# Minibinder mutations against a bacterial peptidase A2 domain-containing protein

Target, a bacterial peptidase A2 domain-containing protein: MRPLTFPYISLHGKHPLPIIPLELKGPLGWKETMAYVDSGASFSIFSINEAHRLGIDYITGKEFMITVGDGSSIPVYLHRLSAKISRVSFKATIGFSPRLGVGFNLLGRKDVFERFDVTFSDSRRIVIFSPLAK

Starting minibinder: NLKEKAKRAQKAKAMEFLYELLKQVIEEQKVKDKEILDTLAEAEKIYKSPDALSKESIKEFVEASRKLIDLLDLSEDTRFAARIFIRMLEE

A model of the two together, with the target as the first chain:
């Protein structure tokens, strides 16, 4: 399958970031969203507003506490959802947190970096998702 | 209410992302076509306006963006990304 290539996007300045569009499926159907591709995040973490849009009661997920950079812990509620990046569909564990402190949803390593080789080319300002063999 | 604030925040992000994506493509391809440059300027004016997220402004921004998508030579993945941002604006 051909790799998926996304340009970095500049927000609020000259700092282009690997933010990509994707779709998640919940009880209300497929919903479009966007996320920062974060190789430093063990789990994908989305805001509870995203859970609401999907029709998911986020608190019904498995609670998992994640320690963040300042040593404090935030709750993340894990849900297994169908996801789609462009033409590639897969299942992914998505965490929702009422305390997501950054302005983006995060696309983390679990179920994503195991399924795709993810190439960040800062010099070319692109991120490439190369599907791995099943 | 909280539901409406979430929708507005999503639309603001989608509008910014779509504008920056199309602008970046135009700059990378060194586009000189007057119709394309004028259409990007229209989109920029709407995006930077204080009423950018009004129903009327979103409609005009989406129309300009669709015109740019049709006029530009976009890769499949870039076209997909632009269409996703448009759908987020229209939600």
């Amino acid at each position: 399958m051909r790799p998926l290539t996304f340009p970095y996007i500049s927000l609020h300045g000259k700092h282009p970031l690997p933010i990509i569009p994707l779709e998640l499926k919940g009880p209300l159907g497929w919903k479009e969203t966007m996320a920062y591709v974060d190789s430093g995040a063990s789990f994908s973490i989305f805001s509870i507003n995203e859970a609401h849009r999907l029709g998911i009661d986020y608190i019904t997920g498995k609670e998992f506490m994640i320690t963040v950079g300042d040593g404090s812990s935030i709750p993340v509620y894990l849900h297994r959802l169908s996801a789609k990046i462009s033409r590639v569909s897969f299942k992914a564990t998505i965490g929702f947190s009422p305390r997501l402190g950054v302005g983006f949803n995060l696309l983390g390593r679990k179920d994503v970096f195991e399924r795709f080789d993810v190439t960040f080319s800062d010099s070319r300002r692109i991120v490439i998702f190369s599907p791995l063999a099943k | 209410n909280l539901k409406e604030k979430a929708k507005r925040a999503q639309k603001a992000k989608a509008m910014e992302f779509l504008y920056e994506l199309l602008k970046q493509v135009i700059e990378e391809q060194k586009v000189k076509d007057k119709e394309i440059l004028d259409t990007l300027a229209e989109a920029e004016k709407i995006y930077k306006s204080p009423d950018a997220l009004s129903k009327e402004s979103i409609k005009e921004f989406v129309e300009a963006s669709r015109k740019l998508i049709d006029l530009l030579d976009l890769s499949e993945d870039t076209r997909f990304a632009a269409r996703i941002f448009i759908r987020m604006l229209e939600e």

Every structure and binding outcome here comes from prediction, and none has been measured.

## K3R and R87K

The first mutant swaps lysine and arginine at both ends of the binder. In the starting design, K3 in helix 1 rests against target H52, while R87 in helix 4 forms a salt bridge with target E32.

The predicted verdict on K3R with R87K is improved binding, so this becomes the parent sequence. R3 lies against target L28, and K87 still touches target E32 but without the salt bridge. Elsewhere, binder D77 gains a salt bridge with target R2, and binder L2 and A6 settle against target H52 and R53. Both mutations preserve charge, so the gain may come from a subtle change in fit, though neither can be credited alone.

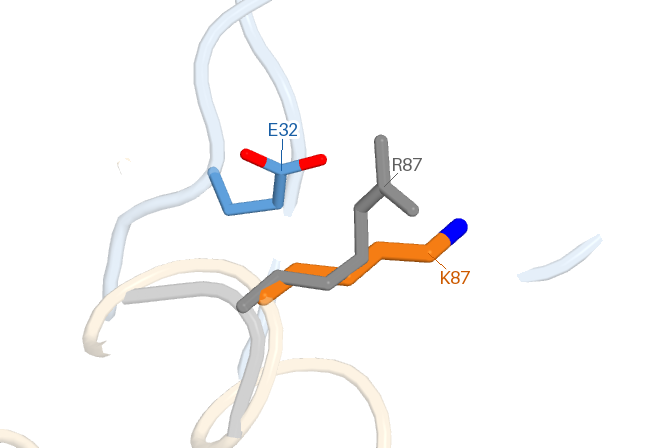
R87K beside target E32, with the old side chain in gray, the new one in orange and target residues in blue. Here and below, any dashes link polar atoms that lie close in one sampled model; the text follows the consensus of the predictions, so the two can differ.

## K13L and E16T

Both positions are in helix 1. Binder K13 hydrogen bonds to the backbone of target G103, and binder E16 touches target L11 and hydrogen bonds to target H12.

The pair appears inconsequential for predicted binding, and the parent sequence stays. Both hydrogen bonds go, but L13 meets target F104, T16 keeps the L11 contact, and binder Y47 picks up a hydrogen bond to H12. The new contacts may simply offset the lost ones.

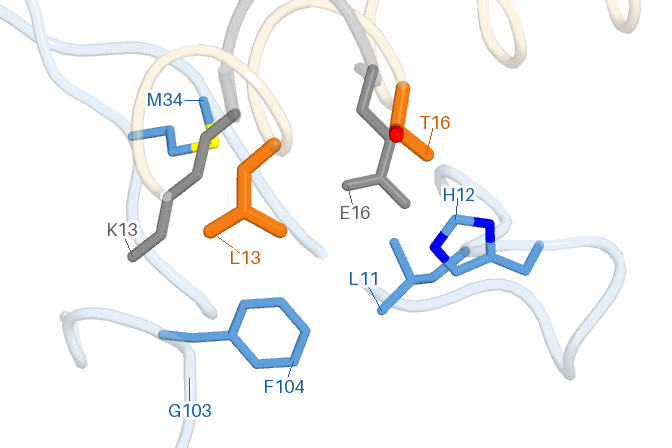
K13L and E16T with target L11, H12, M34, G103 and F104.

## E76R and I84L

In helix 4, binder E76 makes a salt bridge with target R2, and binder I84 sits against target P21, E23 and E32.

Against the target, this mutant is predicted to perform far worse than the parent sequence, and it is dropped. R76 puts a positive charge near target R2 and R87, and neighboring binder D77 loses its own salt bridge to R2. L84 keeps P21 and E32 but no longer reaches E23. Charge repulsion is the likeliest explanation, although the leucine could contribute.

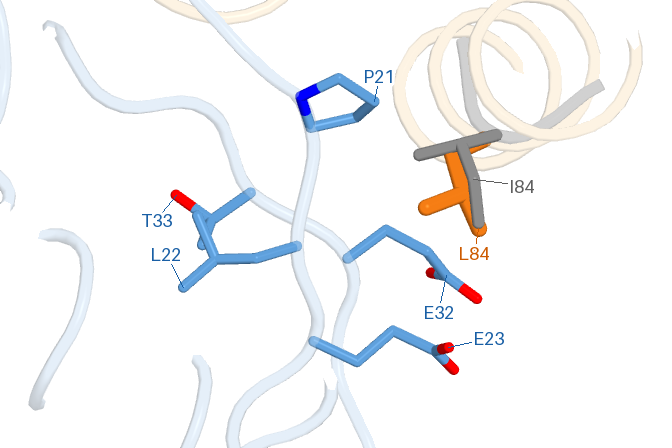
I84L with target P21, L22, E23, E32 and T33.

## T78F

Binder T78, in helix 4, only grazes target P7. The mutation puts a large aromatic ring in its place.

All told, T78F is predicted to bind more weakly, so threonine stays. F78 does contact target F6 and P7, but binder D77 loses its salt bridge to target R2, and binder F85 and A6 come away from target I9 and R53. The ring may be nudging the binder out of its seat, costing more than the added hydrophobic contact returns.

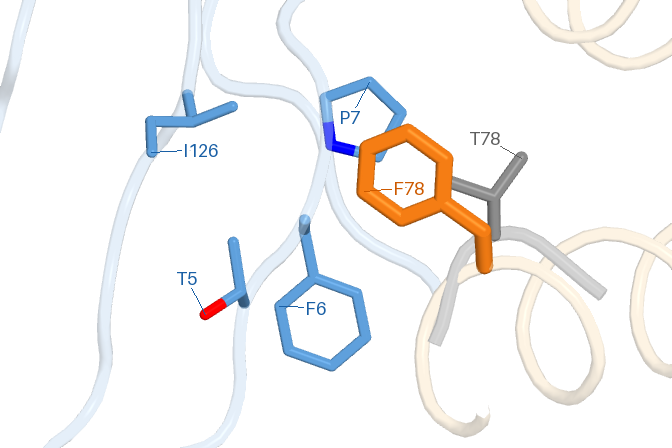
T78F with target T5, F6, P7 and I126.

## K7I and E91R

Binder K7, in helix 1, has only a glancing contact with target R53. E91, the binder's last residue, forms salt bridges with target K31 and R53.

The computed verdict on K7I with E91R is sharply reduced binding, and neither is kept. I7 finds no lasting partner, while R91 gives up the salt bridges and sits close to the like-charged target R53. Binder D77 and F80 also lose contact with target F6 and P21. Reversing a charge beside a basic patch probably does the damage, but K7I is not tested separately.

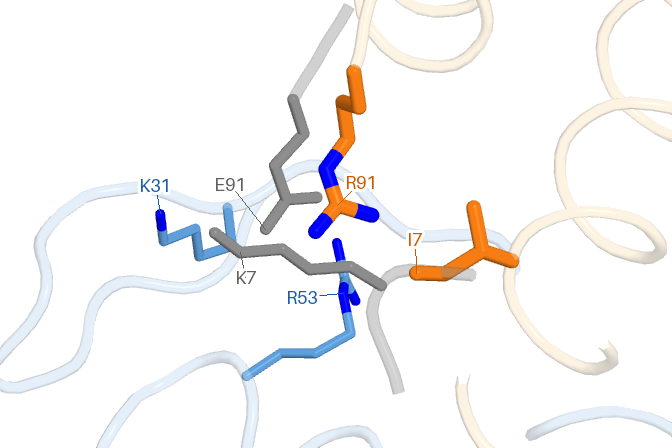
E91R and K7I with target K31 and R53.

## Q24I and I84Y

Binder Q24, in helix 1, hydrogen bonds to the backbone of target Y8. Binder I84 lies across target P21, E23 and E32.

This combination appears severely detrimental to predicted binding, and the parent sequence is retained. The mutant has no reliable modelled placement on the target, so there are no new contacts to interpret. Isoleucine cannot make the glutamine's side-chain hydrogen bond, and tyrosine may be too bulky at 84. Either or both could be responsible.

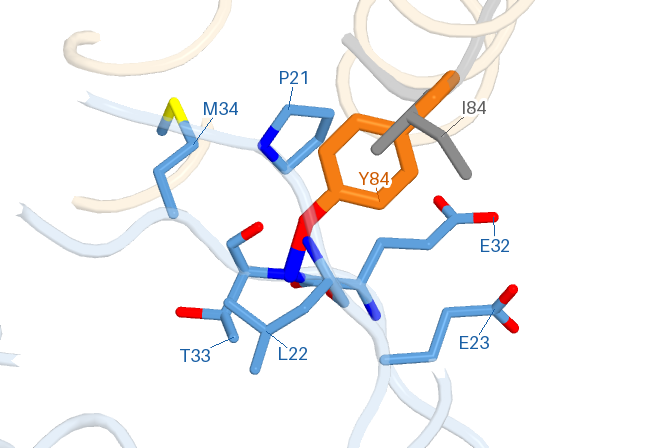
I84Y with target P21, L22, E23, E32, T33 and M34.

## A14S and F80D

Binder A14, in helix 1, just brushes target M34. Binder F80, in helix 4, rests its ring against target P21 and S86.

The mutant performs far worse than the parent sequence in the prediction and is discarded. Where it would sit on the target is uncertain. F80D is the more drastic change, removing a ring and putting a negative charge in the neighborhood of target E23, but its effect cannot be separated from that of A14S.

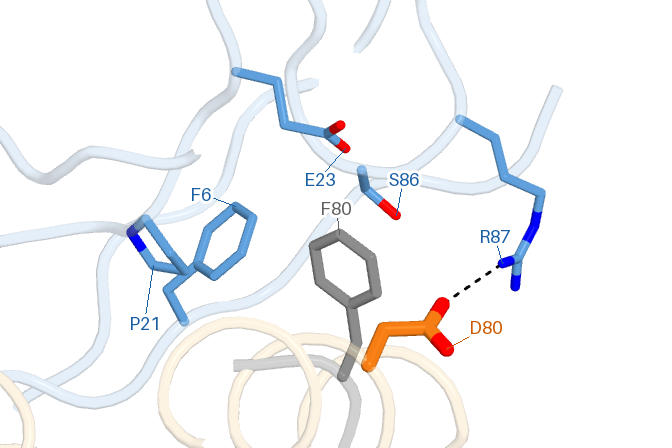
F80D with target F6, P21, E23, S86 and R87.

## A14R

Here binder A14, with its faint contact to target M34, changes alone to a long, charged residue.

All told, A14R is expected to bind much more weakly, and alanine stays. Again no dependable bound arrangement emerges. This time a single mutation is responsible. Arginine may lack room or be repelled by nearby target R53, which suggests that a residue with little contact is not necessarily free to change.

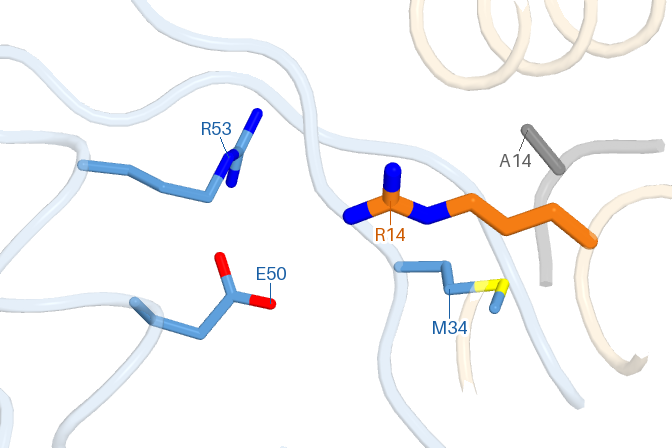
A14R with target M34, E50 and R53.

## F80Y

This mutation adds a hydroxyl to binder F80, the ring that contacts target P21 and S86.

The predicted verdict on F80Y is greatly improved binding, and it joins the parent sequence. Y80 retains those contacts, extends to target F6, E23 and I85, and hydrogen bonds to target E23 and the backbone of S86. Binder E76 also gains a salt bridge with target R87. Tyrosine probably suits this site because it offers a ring to the nonpolar part and a hydroxyl to the polar rim.

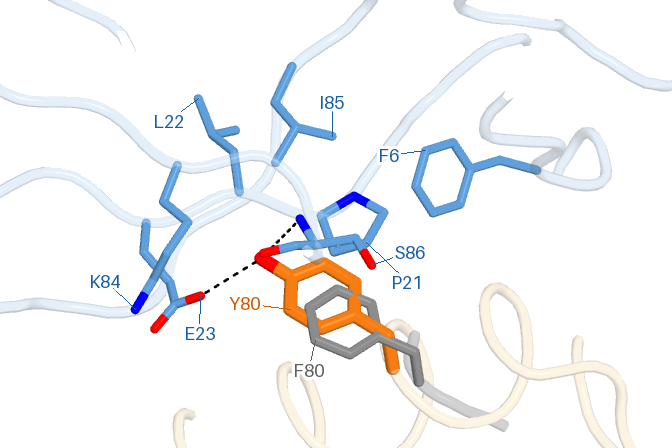
F80Y with target F6, P21, E23, I85 and S86.

## Q10Y and D77F

Binder Q10, in helix 1, lies against target R53 and hydrogen bonds to it. Binder D77, in helix 4, touches target L4, T5 and F6, hydrogen bonds to the T5 backbone and forms a salt bridge with target R87.

The pair appears strongly detrimental to modelled binding and is not carried forward. Y10 keeps the R53 interactions and adds a hydrogen bond to the backbone of target E32. F77 touches the same stretch as the aspartate but loses the hydrogen bond and salt bridge, and binder E76 loses its bridge to target R87 too. That points toward D77F as the cause without isolating it.

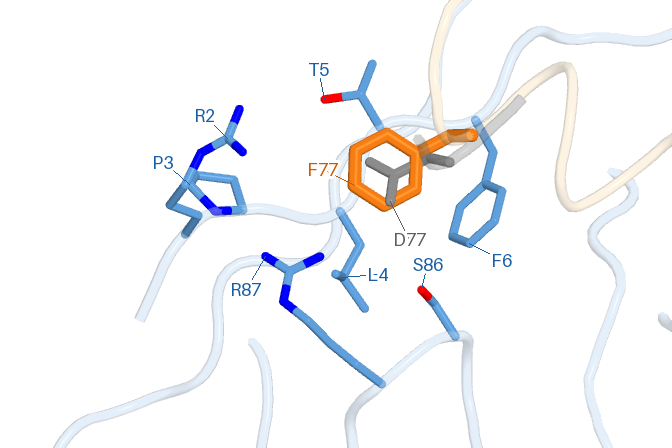
D77F with target R2, L4, T5, F6 and R87.

## R3K

Binder R3 now leans on target H52 and hydrogen bonds to it. This mutation restores the original lysine.

Against the target, R3K is predicted to perform on par with the parent sequence, which keeps R3. K3 touches H52 without the hydrogen bond, so that bond seems to matter little. This hints that R87K mattered more in the first mutant, although the background has since changed.

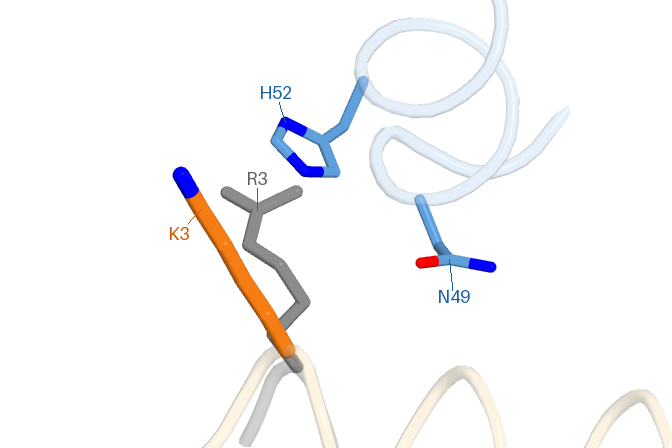
R3K with target N49 and H52.

## A81M

Binder A81, in helix 4, faces target P21 with only a methyl group.

All told, A81M is predicted to bind more strongly, and it enters the parent sequence. M81 keeps P21 and reaches target P7 and I9, while binder L21 loses its own P7 contact. The flexible, nonpolar methionine probably fills hydrophobic space that alanine leaves open.

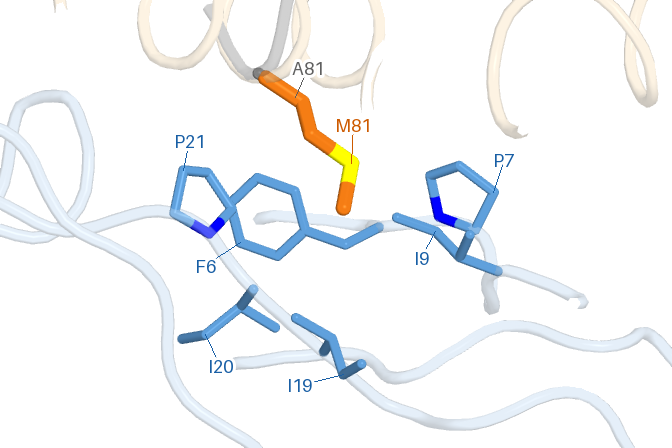
A81M with target F6, P7, I9, I19 and P21.

## Y80N and F85Y

Binder Y80 contacts target F6, P21 and S86 and hydrogen bonds to target E23 and the S86 backbone. Further along helix 4, binder F85 sits against target I9 and M34.

The computed verdict on Y80N with F85Y is reduced binding, so both are left behind. N80 makes no persistent contact with the target, and Y85 keeps M34 but loses I9. Asparagine is probably too short to stand in for tyrosine, and the hydroxyl at 85 may also fit poorly on a nonpolar surface.

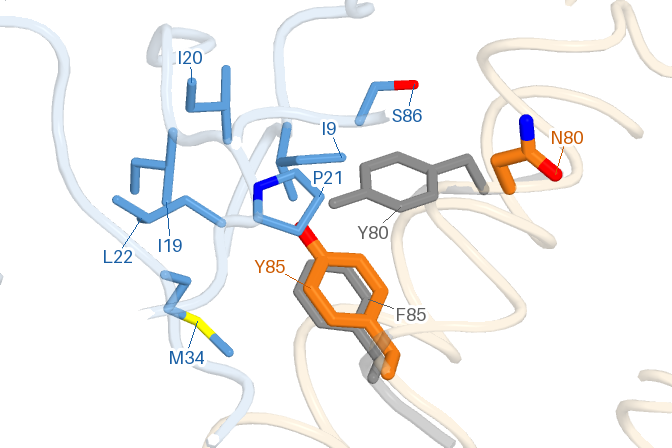
Y80N and F85Y with target I9, I19, P21, M34 and S86.

## E20I

Binder E20, in helix 1, rests against target L11.

E20I appears to make little difference to predicted binding, and the parent sequence keeps E20. I20 touches both target I9 and L11, and binder L21 also reaches I9, but binder F85 loses it. Contact with I9 may just be redistributed, with no net benefit.

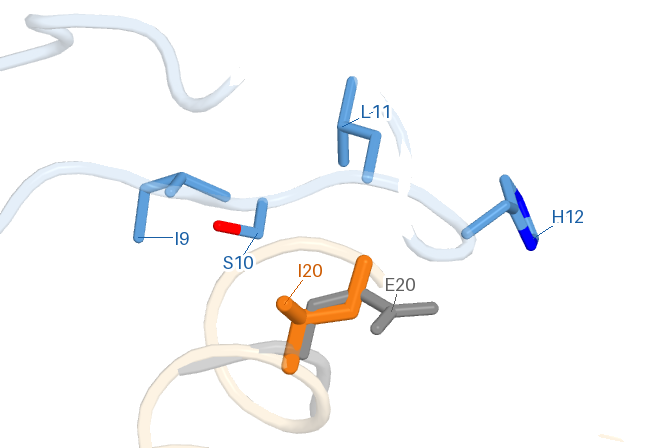
E20I with target I9, S10, L11 and H12.

## F17V and I84M

Binder F17, in helix 1, spreads over target I9, L11, I19, M34 and F104. Binder I84 touches target P21, E23 and E32.

This mutant is predicted to outperform the parent sequence, and both mutations are kept. The smaller V17 holds on to I9, M34 and F104, while M84 adds target L22 to the isoleucine's contacts. Binder M81 and F85 gain target F6 and P21 respectively, though binder Y80 loses its hydrogen bond to target E23. A smaller residue in one helix and a more flexible one in the other may let the hydrophobic face settle better, but their separate contributions are unknown.

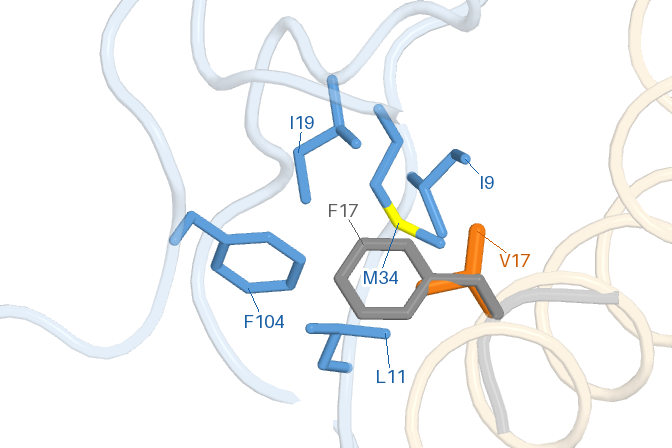
F17V with target I9, L11, I19, M34 and F104.

## R3M

At this point binder R3 lies against target L28, H52 and R53. Methionine is also long but carries no charge.

All told, R3M is expected to bind about the same, so R3 remains. M3 keeps H52 and R53 and loses L28, while binder K13 gains a hydrogen bond to the backbone of target V102. With lysine and methionine both tolerated, position 3 does not seem to need a charge.

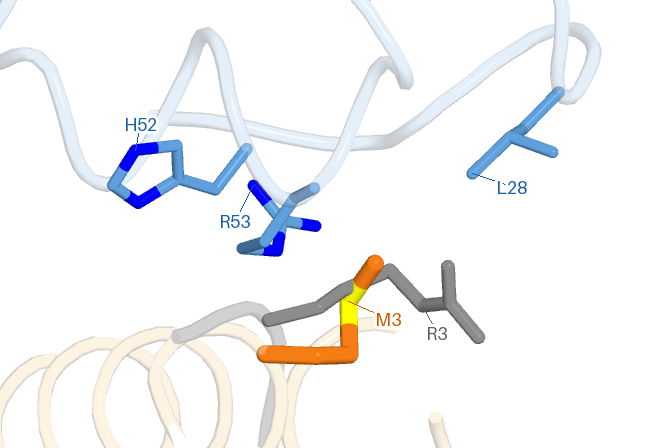
R3M with target L28, H52 and R53.

## The best design

The best design carries K3R, F17V, F80Y, A81M, I84M and R87K. It is predicted to bind far better than the starting minibinder, with a confidently modelled interface.

Final sequence: NLREKAKRAQKAKAMEVLYELLKQVIEEQKVKDKEILDTLAEAEKIYKSPDALSKESIKEFVEASRKLIDLLDLSEDTRYMARMFIKMLEE

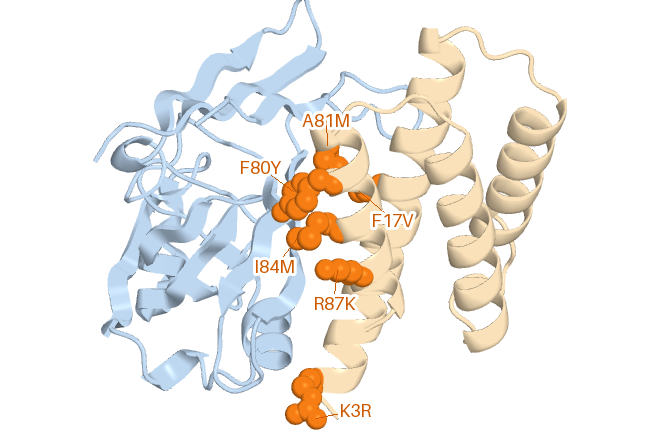
The whole final complex, with the target in pale blue, the binder in pale orange and side chains that differ from the start as orange spheres.

## What this target wants from a binder

The predictions favor a hydrophobic face on helices 1 and 4 that covers target F6, P7, I9, P21 and M34. The clearest preferences are tyrosine at binder position 80, with its hydroxyl reaching the target S86 backbone, and methionine over alanine at 81. V17 and M84 are favored as a pair, with F85 and M88 completing the nonpolar surface.

Around that face, the predictions favor acidic binder residues opposite the target's basic ones: E76 and D77 near target R2 and R87, and E91 near target K31 and R53. Binder Q24 and D77 also supply hydrogen bonds to the target backbone. The case for keeping these residues rests on paired mutations, so it is less direct. Binder positions 3, 13, 16 and 20 tolerate the substitutions tried.

The predictions argue against arginine at binder position 14 and phenylalanine at 78, each unfavorable alone. Less certainly, they also disfavor positive charge at 76 or 91, replacing the acid at 77, a short polar residue at 80, and leucine or tyrosine at 84.